# Fitting a nanobody to the helices of an LprI-domain protein

How does a binder grip a helical surface where greasy side chains lie among amides and charges? It has to cover the nonpolar parts without leaving polar groups buried and unpartnered. Here a nanobody (VHH) meets that problem on a lysozyme inhibitor LprI N-terminal domain-containing protein from Erwiniaceae. Every structure and outcome below is computed, not measured.

Target sequence: MDPKIVKKEADTDMTQQSVKANLQQEMLDRCEKELDALKTVSPENYRSRMTAFSELMAAANQYATIRNEMDERTTSTVDALYQYRTSRICAGISWILLKALSENGEGHR

Starting nanobody: QLQLVESGGGLVQAGGSMRLSCAASRNIGSLSVGWHRQAPGKQRELVAKILIGITDYADSVKGRFTISRDNTKNTVYLQMNSLKVEDTAVYYCAALSLVNFETYWGQGTQVTVSS

Co-folded model of the target and the binder:
């Protein structure tokens, strides 16, 4: 039994989790900057996207109040669900911002 | 780890104004940030929250309190106007992280409204 191998596996798992958390935080930070830019570029799209993001965060807040009382399998699944929903909303924000900026540069209305 | 530091509390006369600040140790643009208060012998209650640009207020403070934030300073403010004796409480800043689904609390700041 090689304790070096066991320690290596544990360290690798923690490092991979830390990298994933950092990437999610960076995506979220970029997403919020793009949403803020949308406020100026396309106010109607900003309002609808902001509403969707606000509803997601409200649901996450409610989940957070009971998360400590749930087992790890359940919290792992629900955490992933919220991360997926966030990625979807942020992808939509990026797309709408790009589309709005493209229209401002070509055919003003 | 997110750290929140409240400031701006103190003693004020009824009818007066006060501004609370909540400084975060990192970017809070993606966080749901709110102010809660707890008066002696009462349960902690949400006073106001701000989520990117949408604000929500407890009925008891609507029209008197305003929550806002300054993204360049990573700070959330609670402007409290027309203060009443019943607004006396310890005010706490709280932020929810969507990354790890934890709520982070500040240490609290005392607001005392004298008649």

Numbering runs sequentially along each chain, not by an antibody scheme. Each round mutates the best design so far, and mutations carry forward only where stated.

## Round 1: Gly53Pro

What happens when the binder's flexible Gly53, which grazes target Met50 from CDR2, becomes a rigid proline?

Predicted affinity is about the same, so the starting design stays. Proline rests against target Met50 and Ser54, but the added contact brings no evident benefit.

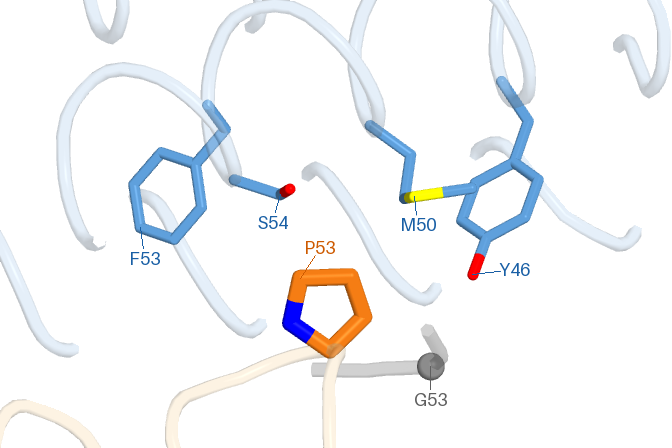
Gly53Pro near target Met50, Phe53 and Ser54, with the old residue gray, the new one orange and target residues blue. Here and below, any dashes link polar atoms that lie close in one sampled model; only those that persist from model to model count as bonds in the text.

## Round 2: Gly53Ser + Phe101Val

In CDR3, Phe101 lies against target Ala60, Tyr63, Arg67, Asp79 and Tyr82. How does valine fare there, with serine replacing Gly53 beside target Met50?

The pair is computed to be unfavorable. No reliable pose emerges, so the new contacts are unknown. Valine may be too small to cover the ring's patch, though the serine could also contribute.

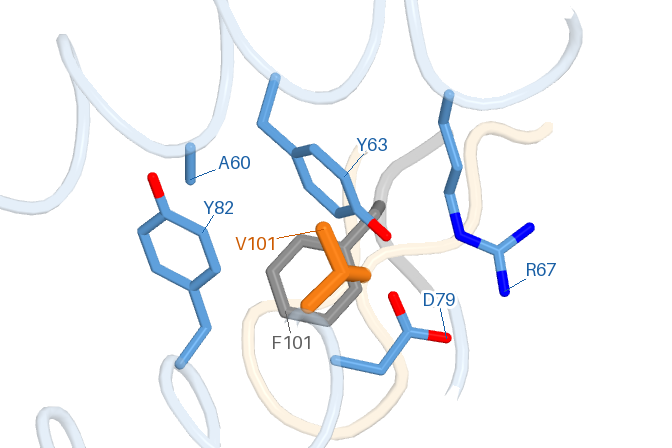
Phe101Val with target Ala60, Tyr63, Arg67, Asp79 and Tyr82.

## Round 3: Phe101Tyr

What if the same binder ring, beside target Tyr63 and Tyr82, gains a hydroxyl?

The modelled interaction is essentially unchanged, and phenylalanine stays. Tyrosine keeps target Tyr63, Arg67 and Asp79 but trades Ala60 and Tyr82 for Ala64. Either aromatic ring seems acceptable in this background.

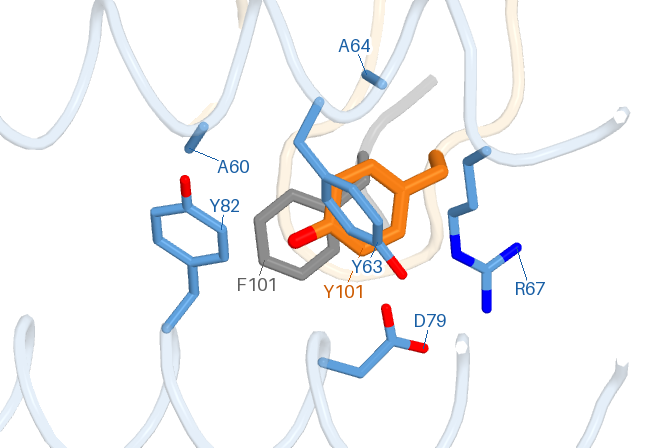
Phe101Tyr among target Tyr63, Ala64, Arg67 and Asp79.

## Round 4: Leu31Tyr

Leu31 in CDR1 has no consistent contact with the target. What does a tyrosine do in its place?

Predicted affinity is much higher, and Leu31Tyr is carried forward. The ring settles against target Gln25, while binder Leu51 and Leu98 gain contact with target Asn61, and binder Ile52 with target Met57. A flat ring suits a glutamine's planar amide, and this foothold may help seat the other loops.

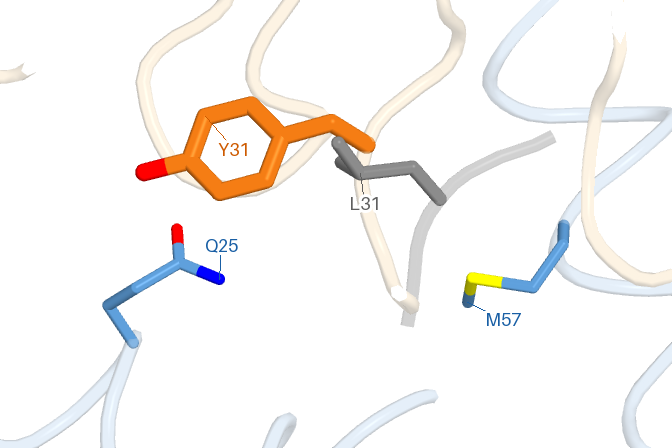
Leu31Tyr with target Gln25 and Met57.

## Round 5: Ser32Asp + Val99Ile

Ser32 in CDR1 hydrogen-bonds to target Asn61. Val99 in CDR3 touches target Gln24 and Gln25 and makes a backbone hydrogen bond to Gln83. What follows from aspartate and isoleucine?

The result is a better predicted binder, and both mutations are kept. Aspartate retains the bond to target Asn61 and also presses against it. Isoleucine keeps valine's contacts and adds packing with target Leu28, Gln83 and Thr86. Both plausibly fill space better, but their contributions cannot be separated.

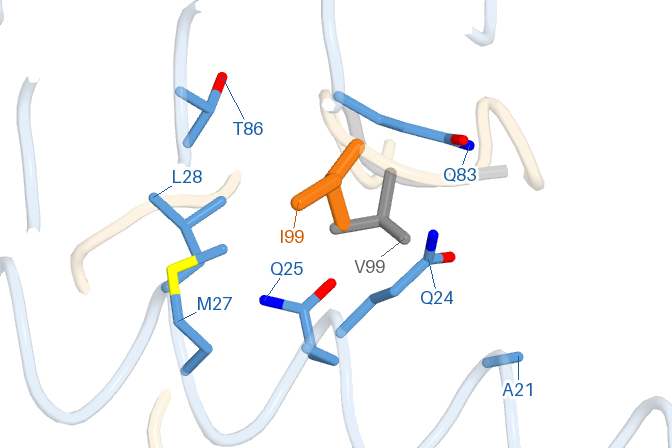
Val99Ile among target Gln24, Gln25, Leu28, Gln83 and Thr86.

## Round 6: Ile99Tyr

Binder Ile99 now sits among target Gln24, Gln25, Leu28, Gln83 and Thr86. How does tyrosine compare?

The modelled interaction gets much weaker. The backbone bond to target Gln83 survives, but the ring lies against target Lys20 instead and the pose shifts. Tyrosine probably cannot fit the space that isoleucine fills.

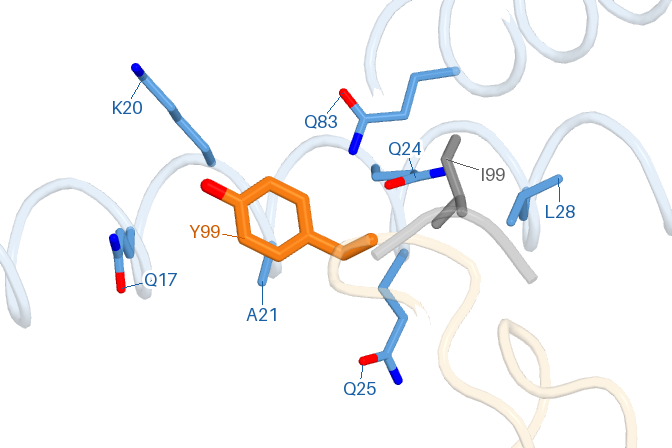
Ile99Tyr with target Lys20, Gln24, Leu28 and Gln83.

## Round 7: Ser30Gly + Ile52Gly

Ser30 in CDR1 hydrogen-bonds to target Gln25 and Asp29 and touches Leu28, while Ile52 in CDR2 covers target Met50, Phe53, Ser54 and Met57. What if both become glycine?

Predicted affinity is far lower. The nanobody shifts, leaving Gly30 with a backbone bond to target Glu32 and Gly52 only brushing that residue. Lost hydrophobic cover, lost hydrogen bonds and looser loops could all contribute.

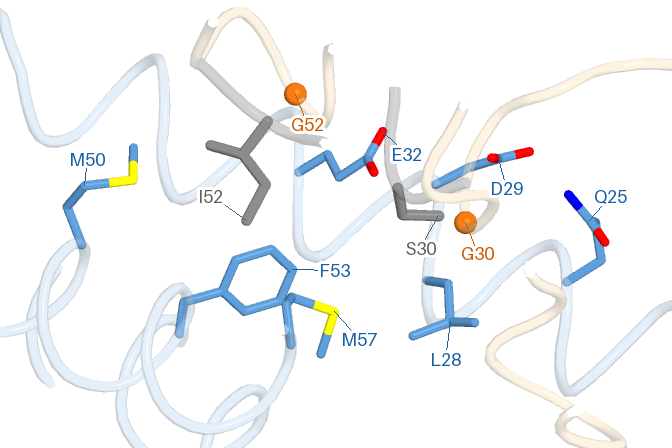
Ser30Gly + Ile52Gly with target Gln25, Asp29, Glu32, Phe53 and Met57.

## Round 8: Arg26Ile + Gly29Lys

In CDR1, Arg26 forms a salt bridge with target Asp29, and Gly29 skims target Glu32. What comes of isoleucine at 26 and lysine at 29?

The pair is computed to be roughly neutral and is not kept. In a shifted pose, isoleucine makes no steady contact, lysine takes over the salt bridge, and binder Ser30 loses its hydrogen bonds. Gains and losses appear to cancel.

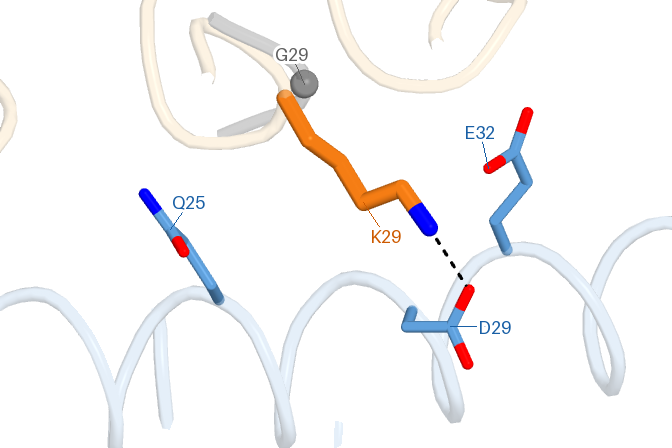
Gly29Lys near target Gln25, Asp29 and Glu32, with the old binder laid onto the new pose.

## Round 9: Gly29Asp + Leu51Tyr

Leu51 in CDR2 rests on target Met57 and Asn61. How does tyrosine do there, with aspartate replacing binder Gly29 at the edge of target Glu32?

This is a far poorer predicted binder. Tyrosine finds no stable contact, and binder Asp32 and Leu98 stop packing against target Asn61. The ring may be too bulky, and the new aspartate, still grazing target Glu32, may be repelled by it.

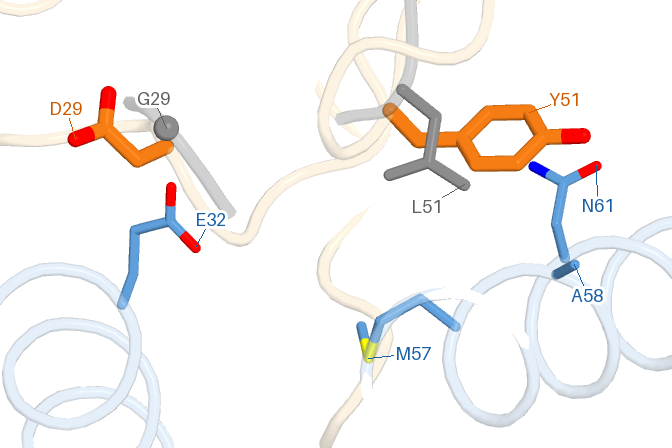
Gly29Asp + Leu51Tyr with target Glu32, Met57 and Asn61.

## Round 10: Leu98Phe + Ile99Val

Leu98 in CDR3 contacts target Met57, Ala60 and Asn61, and its neighbor Ile99 reaches target Leu28 and Thr86. What if the first grows to phenylalanine and the second returns to valine?

Predicted affinity is lower. Phenylalanine touches the same residues as leucine, while valine picks up target Ala21 but gives up packing with Leu28, Gln83 and Thr86. That loss is a plausible cause, though the ring may share the blame.

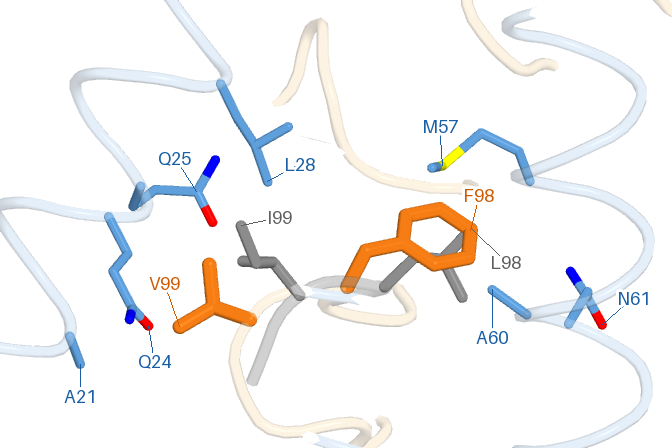
Leu98Phe + Ile99Val with target Ala21, Leu28, Met57 and Asn61.

## Round 11: Ser30Thr + Ile52Leu

Binder Ser30 bonds to target Gln25 and Asp29, and binder Ile52 spans target Met50, Phe53, Ser54 and Met57. How do their close relatives threonine and leucine compare?

The modelled interaction gets stronger, and both join the best design so far. Threonine loses the bond to target Asp29, keeps the one to Gln25 and leans on Leu28 and Glu32. Leucine releases target Met50 but holds the rest. A closer match of shape at either position may explain the gain.

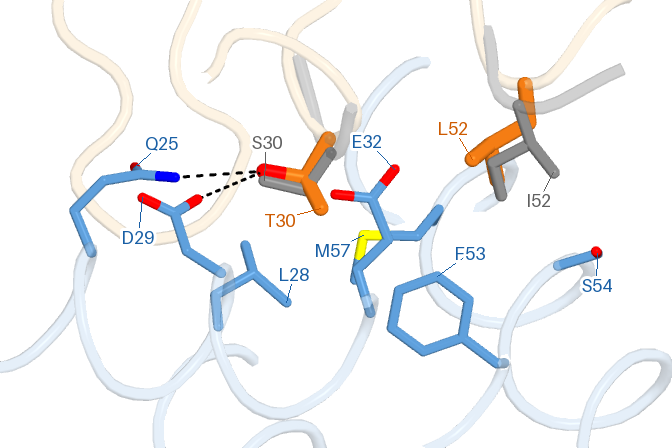
Ser30Thr + Ile52Leu with target Gln25, Leu28, Glu32, Phe53 and Met57.

## Round 12: Gly29Ser + Ile99Leu

What happens if binder Gly29, just touching target Glu32, becomes serine while binder Ile99, against target Leu28 and Thr86, becomes leucine?

The pair is computed to be strongly unfavorable. The pose shifts, and serine bonds to target Asp29. Leucine keeps the backbone bond but packs only against target Ala21 and Gln24. Since leucine matches isoleucine in size, branching may matter here, though this round alone cannot clear the serine.

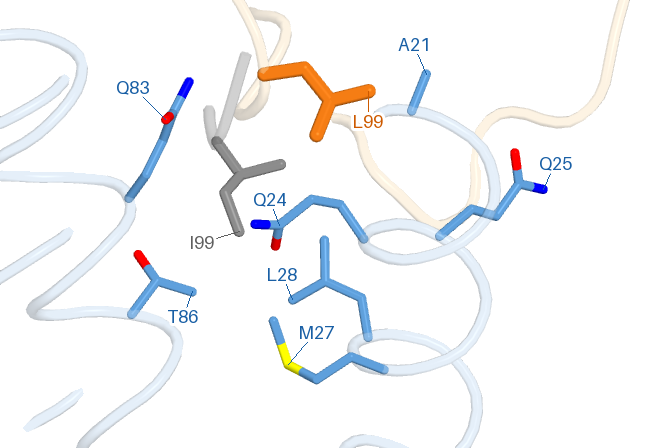
Ile99Leu with target Ala21, Gln24, Leu28 and Thr86.

## Round 13: Leu98Trp + Ile99Tyr

Binder Leu98 lies along target Met57, Ala60 and Asn61, and binder Ile99 makes its backbone bond to target Gln83. What do tryptophan and tyrosine do here?

Predicted affinity is much lower. Tryptophan leaves target Met57 and reaches Tyr82 and Gln83. Tyrosine hydrogen-bonds to target Gln24, but the backbone bond is gone, as is the bond from binder Asp32 to target Asn61. The large rings probably crowd the site, consistent with round 6.

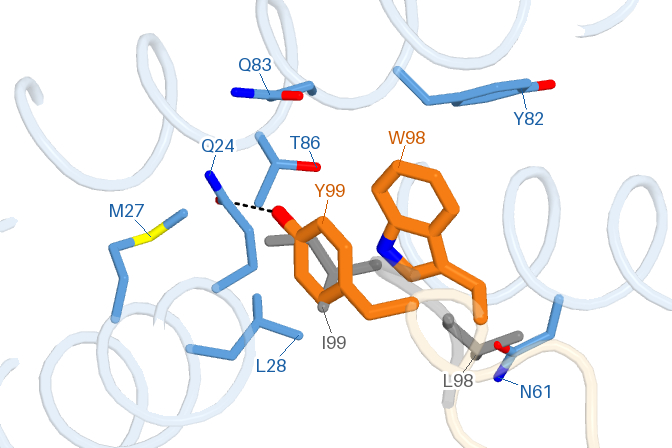
Leu98Trp + Ile99Tyr with target Gln24, Asn61, Tyr82 and Gln83.

## Round 14: Asp32Lys + Asn100Phe

Binder Asp32 bonds to target Asn61, and Asn100 in CDR3 touches target Ala21. What is the effect of lysine and phenylalanine?

The modelled interaction gets weaker. Lysine still bonds to target Asn61, and phenylalanine spreads over target Ala21, Gln24 and Gln25. However, binder Ser97 and Ile99 lose their hold on that Gln25, so the ring may displace its neighbors. The charge reversal could also carry a cost.

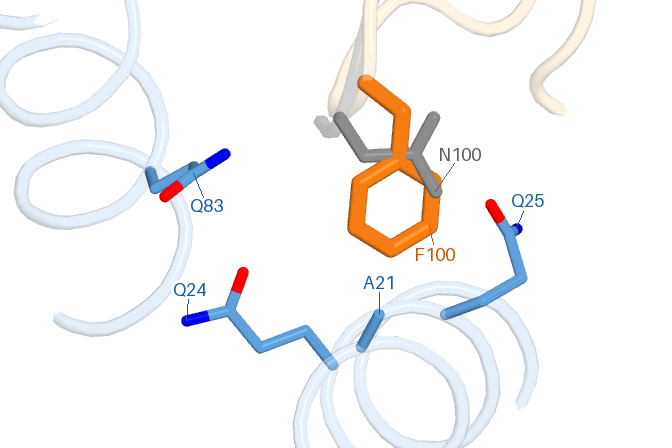
Asn100Phe with target Ala21, Gln24 and Gln25.

## Round 15: Arg26Asp + Phe101Tyr

Binder Arg26 now hydrogen-bonds to target Asn22, while binder Phe101 remains beside target Tyr63 and Arg67. How do aspartate and tyrosine fare?

They make a much poorer predicted binder. Aspartate has no steady contact, tyrosine trades target Arg67 for Gln83, and the pose shifts, costing binder Asn27 and Thr30 their hydrogen bonds. Tyrosine was tolerated in an earlier background, so suspicion falls on adding negative charge to a loop facing target Asp29 and Glu32.

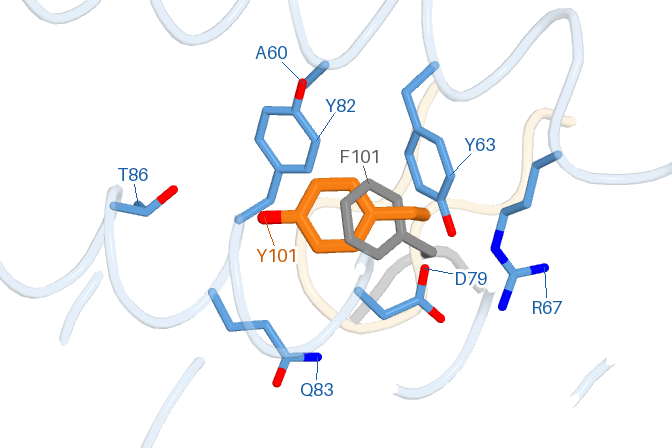
Phe101Tyr with target Tyr63, Arg67, Tyr82 and Gln83.

## Round 16: Thr30Tyr + Asn100Tyr

Binder Thr30 bonds to target Gln25 and touches Leu28 and Glu32, while binder Asn100 rests on target Ala21. What if both become tyrosine?

The change is computed to be highly unfavorable. The ring at 30 retains only target Leu28, and the ring at 100 makes just glancing contacts. Binder Tyr31, Ser97 and Ile99 all lose target Gln25, which suggests that the added bulk disrupts the cluster around it.

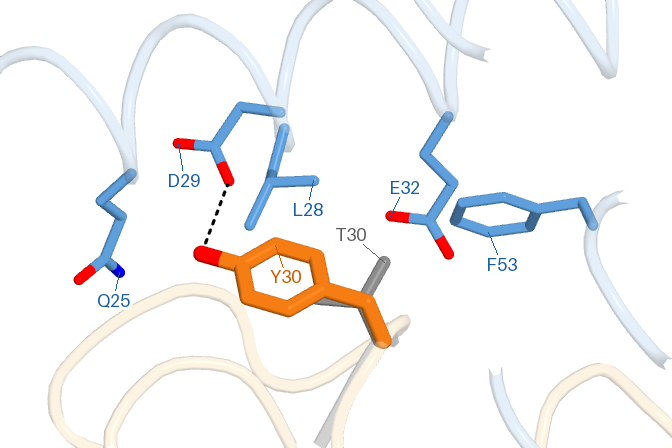
Thr30Tyr with target Gln25, Leu28 and Glu32.

## Round 17: Gly29Ser

What does serine alone do in place of binder Gly29, which lightly touches target Glu32?

Predicted affinity hardly moves, and glycine stays. Serine gains a hydrogen bond to target Glu32 while binder Asn27 loses its bonds to target Asp29 and Glu32, apparently an even trade. This points to Ile99Leu as the main liability in round 12.

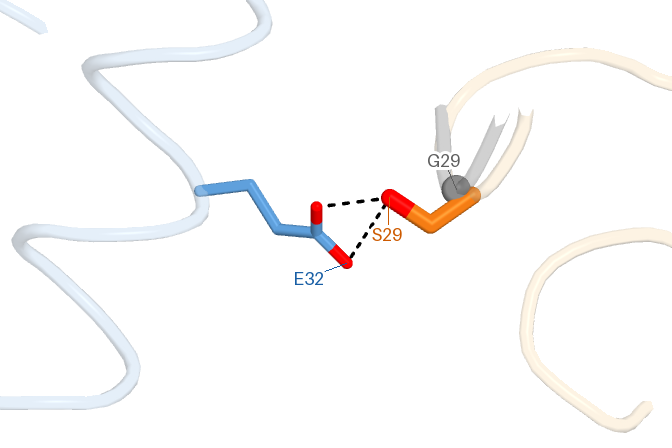
Gly29Ser beside target Glu32.

## The resulting design

The best design overall comes from round 11 and carries Ser30Thr + Leu31Tyr + Ser32Asp + Ile52Leu + Val99Ile. Its predicted affinity is far higher than that of the start, and its interface is modelled with confidence.

Final nanobody: QLQLVESGGGLVQAGGSMRLSCAASRNIGTYDVGWHRQAPGKQRELVAKILLGITDYADSVKGRFTISRDNTKNTVYLQMNSLKVEDTAVYYCAALSLINFETYWGQGTQVTVSS

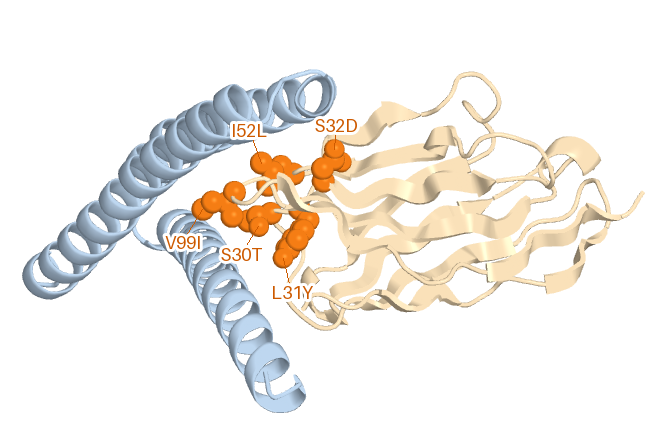
The whole final complex, with the target pale blue, the binder pale orange and side chains that differ from the start as orange spheres.

## What does this target want from a binder?

The predictions favor a binder that surrounds two target amides. Gln25 is met by binder Thr30, Tyr31, Ser97 and Ile99, and Asn61 by binder Asp32, Leu51 and Leu98. Tyrosine at 31 has the clearest support, since the other gains come in pairs. Binder positions 30 and 32 do best with compact side chains that can hydrogen-bond.

For packing, the predictions favor isoleucine at binder position 99, reaching target Leu28 and Thr86, and leucines at 51, 52 and 98 along the target stretch from Phe53 to Asn61. They also favor an aromatic ring at 101, beside target Tyr63.

They disfavor tyrosine and probably leucine at 99. On the less certain evidence of paired mutations, they also disfavor rings at 30, 51, 98 and 100, glycines at 30 and 52, and acidic residues at 26 and 29, where CDR1 faces the target's own negative charges.